# Substitutions in a minibinder against a Streptomyces DUF4352 protein

The target was a DUF4352 domain-containing protein from Streptomyces.

Target sequence: MFGLDDTVTYRNEVAVSLSKFTRGRSSSTAAPENTPYLKFTVRVENGGTSTVDTTALSVNCAYGEDGKEGELVIDSERGLKGSPSTRLLAGRSLAVTWACAVPESEKTVQIEVSPDFETETAIFTGDVK

Starting binder sequence: SSYYKYEAYLVSDGIFYLAELLIGERRPRLLVNHYKYDGEYKKIWEKLYDFTNLTREEILEKGIEKIAEKFKMNPEIIELKEVPN

Structure prediction before any mutation:
């Protein structure tokens, strides 16, 4: 388990980190619509020798003391699209903007990131403003 | 590829959906993606599940249960097709 500002580096030299936490509300055309969200950047650095299939990148969010699920927010008007459409070549990095439904009053979050389908899940936890 | 991929095309309340299941070849994990048709299929949901000691068939059955629960339908009518990845 890692803090929200930690970097997780795997044995194959892939590294995952989170940044740029902000809050917003999804548009009337979003899934889910008109919903408070937490937005953040997922950065994946491929320091290894093989391509990482980041088209299979996934993020699960939970919030509060009961670990309630924060579902993915898809909102094209706000550029929120989920998983990237590209793969990550050796020696390259990518940044993906992700958003999860989190009520405005909830500050404690758990964010679970899998950079591809082969890589074990990294668990980040902490408080956001 | 590191996973098996399955698709089911669904209709719920007159809306077309696509359920996509990815099942790990080596890791007993399931990624569930749902898409809603609106001129094209657009992602509206995803969730990753990690399991212990489940076979591919057991994970597939859990995926069918997740689809049935999400769309409030009989799991027996869900027709998954394995697709290339």
């Amino acid at each position: 388990m890692f803090g929200l500002d930690d970097t997780v580096t795997y044995r194959n030299e892939v590294a995952v980190s989170l940044s740029k936490f902000t809050r917003g509300r999804s548009s009337s055309t979003a899934a889910p619509e008109n919903t408070p969200y937490l937005k953040f950047t997922v950065r994946v650095e491929n320091g290894g020798t093989s391509t990482v299939d980041t088209t299979a990148l996934s993020v699960n969010c939970a919030y509060g003391e009961d670990g309630k699920e924060g579902e993915l927010v898809i909102d094209s008007e706000r550029g929120l699209k989920g998983s990237p459409s590209t793969r990550l070549l050796a020696g390259r990095s990518l940044a993906v903007t992700w958003a999860c439904a989190v009520p405005e009053s909830e500050k404690t979050v758990q964010i679970e990131v899998s950079p591809d389908f082969e890589t074990e899940t990294a668990i980040f936890t902490g408080d956001v403003k | 590829s590191s996973y098996y991929k399955y698709e089911a095309y669904l209709v719920s309340d007159g809306i077309f959906y696509l359920a996509e299941l990815l099942i790990g070849e080596r890791r007993p994990r399931l990624l569930v993606n749902h898409y809603k048709y609106d001129g094209e299929y657009k992602k509206i949901w995803e969730k990753l599940y990690d399991f212990t000691n489940l076979t591919r068939e057991e994970i597939l059955e859990k995926g069918i249960e997740k689809i049935a629960e999400k769309f409030k339908m009989n799991p027996e009518i869900i027709e998954l097709k394995e697709v290339p990845n």

All structures and binding outcomes here came from computation, and none was measured.

## 1. L31F

L31F was predicted to bind about as well as the template, the best binder so far, which at this point was the starting sequence. On the binder's third strand, L31 had rested against the target's F117. Phenylalanine kept that contact and also reached the target's A56 and S58. The site apparently had room for a ring, but the extra contact brought no clear benefit, and the template stayed.

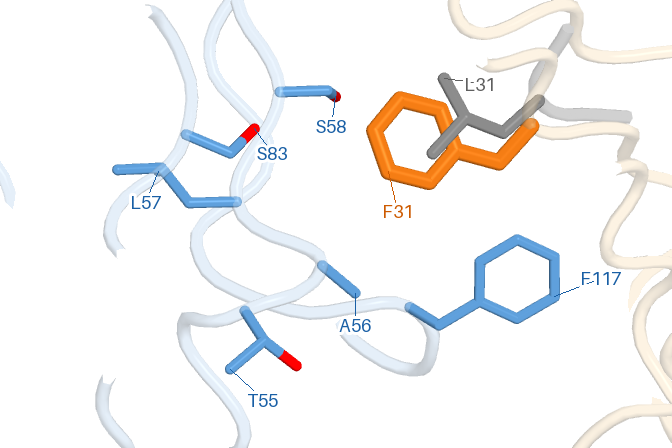
L31F is shown near the target's A56, S58 and F117, with the old side chain gray, the new one orange and target residues blue. Throughout, dashed lines are the polar contacts of just the one model drawn; the discussion ignores those that don't recur across predictions.

## 2. L31K+H34L+D50E

With L31K+H34L+D50E, predicted binding increased, and this design became the template. K31 still lay against the target's F117 but added hydrogen bonds to its S58, S83 and L57 backbone. Lysine offers a hydrocarbon stem with a polar tip, which plausibly suited an aromatic ring bordered by hydroxyls and backbone.

On the fourth strand, E50 kept the hydrogen bond that aspartate had made to the target's T121, while position 34 had no lasting contact before or after. Elsewhere, the binder's K70 gained a salt bridge to the target's E71. K31 was the likeliest contributor, although it was not tested alone.

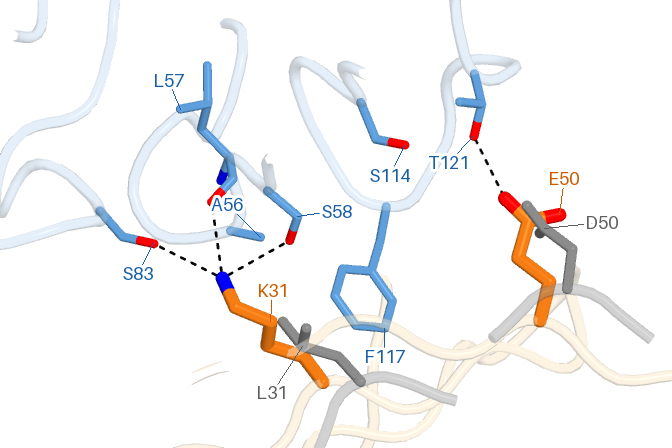
L31K and D50E are shown with the target's L57, S58, S83, F117 and T121.

## 3. K31L+N33P+K70H

K31L+N33P+K70H was expected to weaken the complex, and the template was kept. Leucine at 31 retained the contact with the target's F117 but could make none of lysine's hydrogen bonds. In the binder's first helix, H70 gave up the salt bridge to the target's E71. Position 33 made no steady contact either way, but proline lacks a backbone NH and may have disturbed the third strand. Any of the three could have contributed.

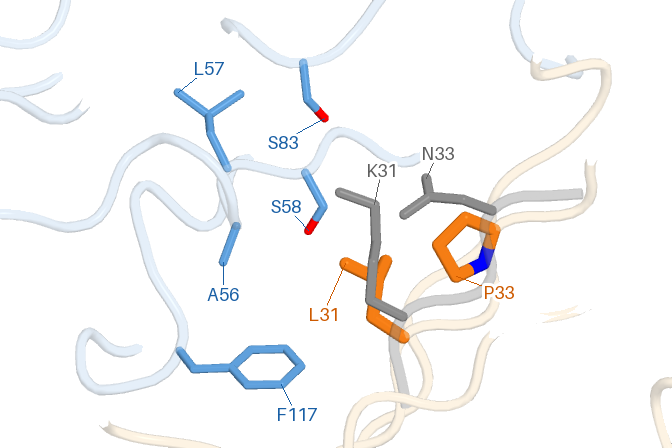
K31L and N33P are shown with the target's L57, S58, S83 and F117.

## 4. L48F

Against the template, L48F won on predicted affinity by a large margin and was carried forward. On the fourth strand, both leucine and phenylalanine sat against the target's S58 and F117 and made a backbone hydrogen bond to its N60.

The differences lay elsewhere. The binder's Y3 gained a hydrogen bond to the target's T55 and contact with A56, and the binder's R27 bonded to the target's E118 backbone, although the binder's K31 and E50 lost their bonds to the target's S58 and T121. The larger, flatter ring may have filled the site better and settled the binder into a closer fit.

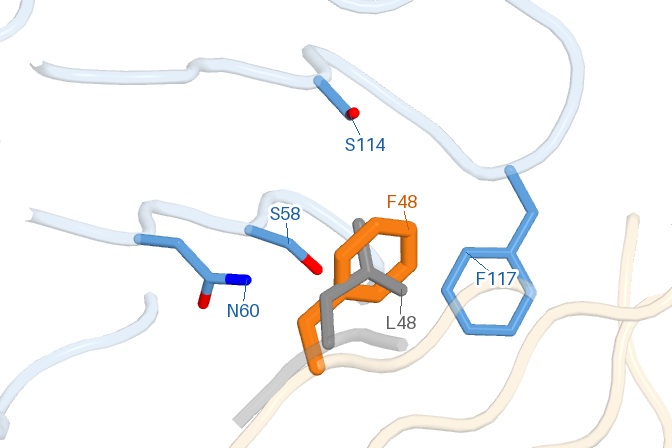
L48F is shown with the target's S58, N60, S114 and F117.

## 5. S2H

The S2H mutant was predicted to bind less avidly than the template and was dropped. In the binder's N-terminal loop, serine and histidine both touched the target's E118, but the binder's R27 lost its close fit against that residue. The bulkier histidine may have crowded the area, though the contacts offered little evidence.

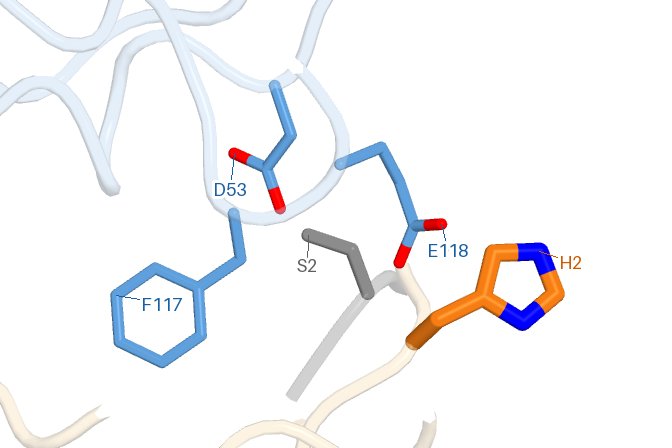
S2H is shown with the target's D53, F117 and E118.

## 6. G24Y+E46W

G24Y+E46W came out far weaker than the template in the prediction and was discarded. G24, on the second strand, had only grazed the target's F117. E46, on the fourth, had lain against the target's L72 and W98 and hydrogen-bonded to S83. The variant could not be placed reliably on the target, so there were no new contacts to interpret. Either large ring might have obstructed the fit.

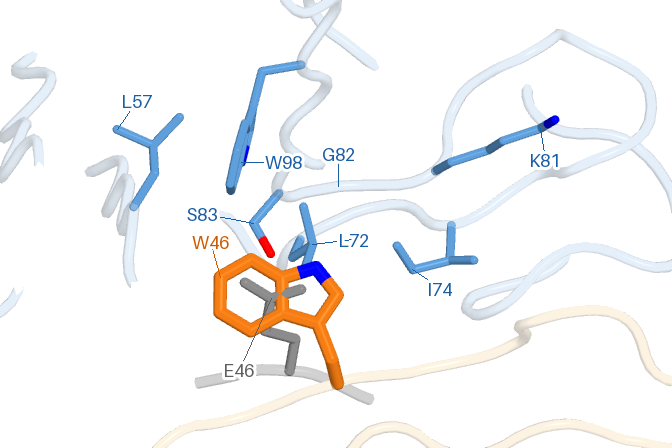
E46W is shown with the target's L72, I74, S83 and W98.

## 7. L22Y

For L22Y, computed binding decreased, and the template stayed. L22, on the second strand, had leaned on the target's F117, and tyrosine extended that contact to T55. Meanwhile, the binder's Y3 lost the target's T55 and A56 and hydrogen-bonded to D53 instead. The new ring seemed to have displaced Y3, trading a useful arrangement for a poorer one.

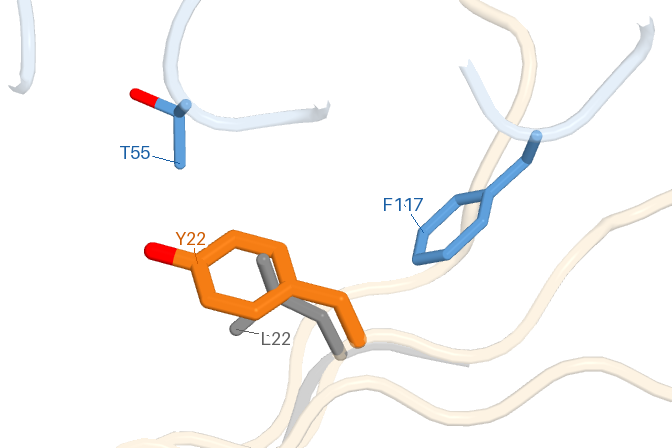
L22Y is shown with the target's T55 and F117.

## 8. R27Y+R29Y+I44L

R27Y+R29Y+I44L was expected to weaken the complex greatly and was not kept. The binder's R27, in a loop, had bonded to the target's E118 backbone and formed a salt bridge with E120. R29, on the third strand, had hydrogen-bonded to the target's T121 and to the backbone of D116, F117 and T119.

Y27 merely brushed the target, and Y29 kept only the contact with F117. On the fourth strand, L44 sat more loosely against the target's A31 than isoleucine had, and the binder's F48 lost its backbone bond to the target's N60. Losing the arginines probably mattered most, since tyrosine has neither their charge nor their array of hydrogen-bond donors for this acidic loop.

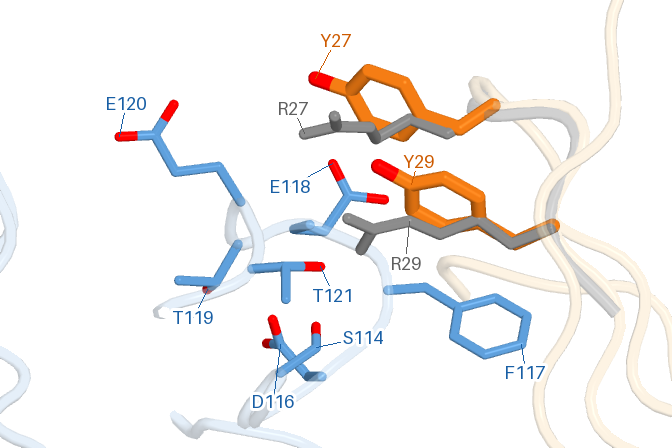
R27Y and R29Y are shown with the target's D116, F117, E118, T119, E120 and T121.

## 9. S1G+F48L

S1G+F48L lost heavily to the template on predicted affinity and was set aside. The binder's first residue was marginal to the interface either way. L48 kept the target's S58 and the backbone bond to N60 but lost F117, and the binder's Y3 let go of the target's T55 and A56. This largely reversed design 4, pointing to the missing ring as the main cause.

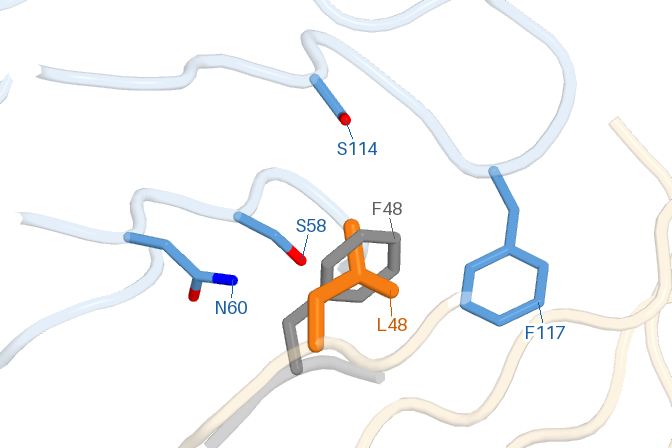
F48L is shown with the target's S58, N60, S114 and F117.

## 10. W45Y

The W45Y mutant was modelled as binding about as avidly as the template, which was retained. On the fourth strand, tryptophan had skimmed the target's E71 and I74, and tyrosine skimmed E69 and I74. Such light contact may explain why either ring served. The binder's R27 lost its salt bridge to the target's E120 without evident cost.

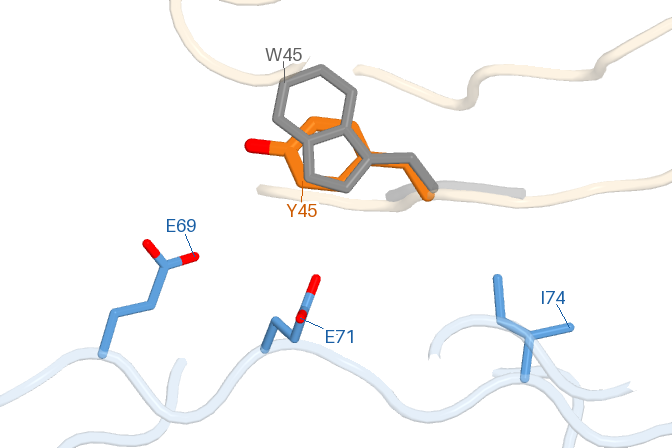
W45Y is shown with the target's E69, E71 and I74.

## 11. F48M

F48M was predicted to be far weaker than the template and was dropped. Methionine stayed against the target's S58 but lost both F117 and the backbone bond to N60. Once again, the binder's Y3 came away from the target's T55 and A56. Because methionine and leucine are also hydrophobic, the advantage of phenylalanine probably lay in its size and rigid, flat shape.

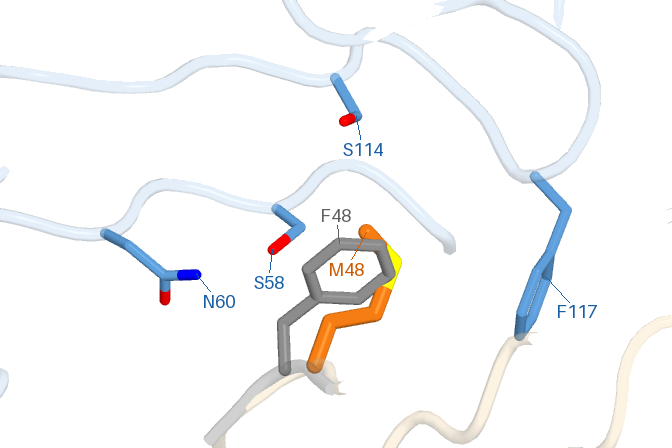
F48M is shown with the target's S58, N60, S114 and F117.

## 12. R29I+K31R+E46D

With R29I+K31R+E46D, predicted binding fell sharply, and the template stayed. No trustworthy bound arrangement emerged. Isoleucine could not have reproduced R29's hydrogen bonds to the target's D116–T121 stretch. Arginine at 31 put a bulkier tip where lysine had bonded to the target's L57 backbone and S83, and aspartate at 46 shortened a side chain that had reached the target's L72 and W98. Their separate effects remained unknown.

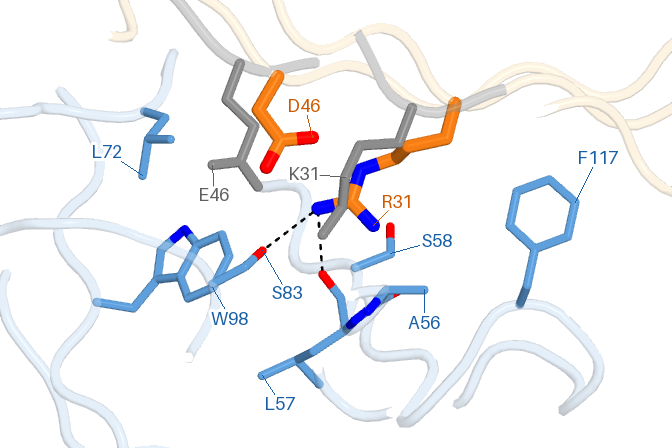
K31R and E46D are shown with the target's L57, L72, S83, W98 and F117.

## 13. E46I+N53G

E46I+N53G was expected to strengthen the complex, and it became the template. Isoleucine gave up glutamate's contact with the target's W98 and its hydrogen bond to S83, and nestled against L72 and I74. A branched hydrophobic residue suits both a strand and these nonpolar neighbours, and it may have avoided the cost of partly burying a charge.

The binder's F48 exchanged the target's F117 for L57, and the binder's S2 gained a hydrogen bond to the target's D53. The binder's own position 53, in a loop, made no steady contact, although an indirect effect of glycine could not be excluded.

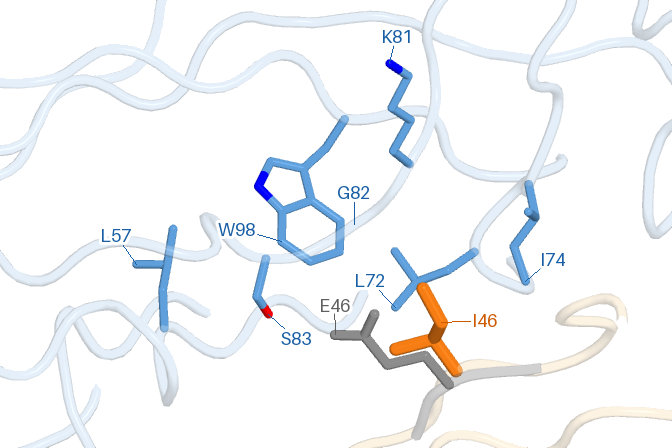
E46I is shown with the target's L72, I74, S83 and W98.

## 14. S2D+I23L+K47W

Against the template, S2D+I23L+K47W lost on predicted affinity and was not kept. D2 dropped serine's hydrogen bond to the target's D53 and brought a negative charge close to D116 and E118. On the fourth strand, W47 replaced lysine's salt bridge to the target's E69 with a glancing touch. Position 23, on the second strand, only brushed the target's F117 in either form. Both charge changes plausibly hurt on this acidic surface.

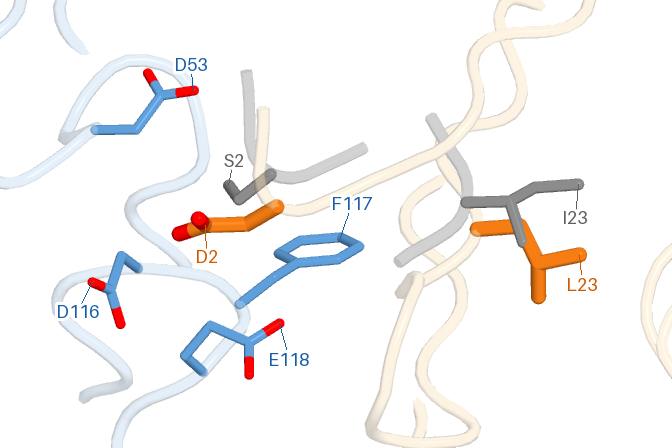
S2D and I23L are shown with the target's D53, D116, F117 and E118.

## 15. Y3F+F48M

The Y3F+F48M mutant was predicted to bind far less avidly than the template and was discarded. On the first strand, F3 still met the target's A56 and F117 but lacked the hydroxyl for bonding to T55. F48 had spanned the target's L57, S58, V59, L72 and W98, whereas M48 kept only S58 and the backbone bond to N60. F48M alone had caused a large predicted loss in design 11, so the hydroxyl's own worth remained uncertain.

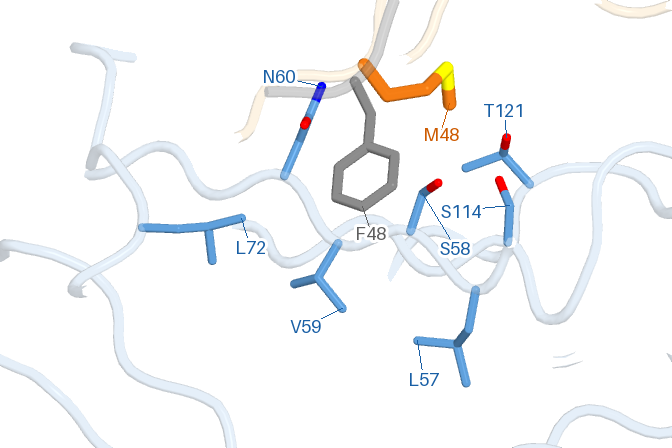
F48M is shown with the target's L57, S58, V59, N60 and L72.

## 16. S2D+R27H+K43Y

S2D+R27H+K43Y was far weaker than the template in the prediction, and the template stayed. D2 lost the bond to the target's D53 and scarcely met E118. H27 still touched the target's E118 but no longer bonded to its backbone. On the fourth strand, Y43 kept lysine's contact with the target's I74 but lost the bond to the K81 backbone. The binder's Y3 also left the target's T55 and A56. Lost hydrogen bonds and a more negative binder could both have contributed.

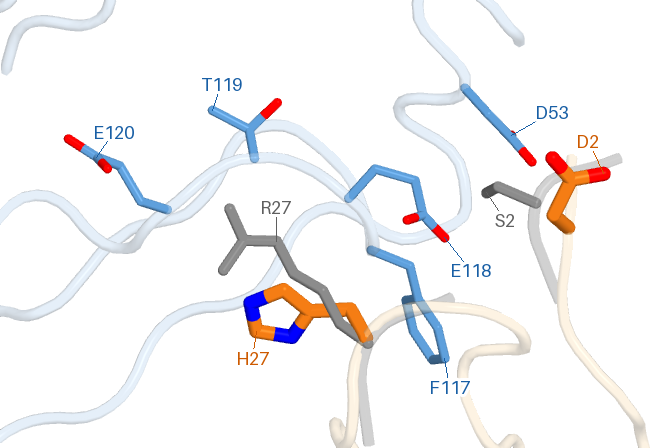
R27H and S2D are shown with the target's D53, F117, E118 and E120.

## The best design and what the target favors

Design 13 was the best overall, carrying L31K+H34L+E46I+L48F+D50E+N53G. It was predicted to bind far better than the starting binder, with a confidently modelled interface.

Final binder sequence: SSYYKYEAYLVSDGIFYLAELLIGERRPRLKVNLYKYDGEYKKIWIKFYEFTGLTREEILEKGIEKIAEKFKMNPEIIELKEVPN

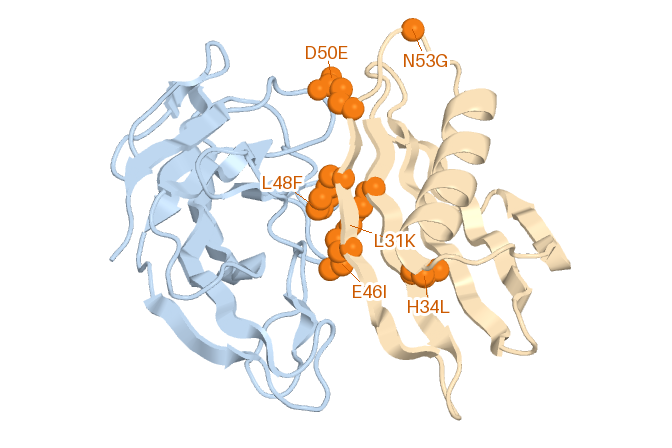
The final complex is shown with the target pale blue, the binder pale orange and the side chains that differ from the start as orange spheres.

The predictions most clearly favor phenylalanine at binder position 48, against the target's L57–V59, L72 and W98, with a backbone bond to N60. Nearby, they favor hydrophobic I46 against the target's L72 and I74. Around the target's F117, they favor a compact L22, with Y3 free to reach the target's T55 and A56.

They also favor long, basic side chains on the binder: R27 and R29 at the target's D116–T121 loop, K31 between its F117 and S83, K43 at its K81 backbone, and K47 and K70 opposite its E69 and E71. Like the support for I46, this evidence came from combined substitutions and is less certain.

The predictions argue against leucine or methionine at binder position 48, tyrosine at 22, histidine or aspartate in place of the small, neutral S2, and adding large rings at 24 and 46 together.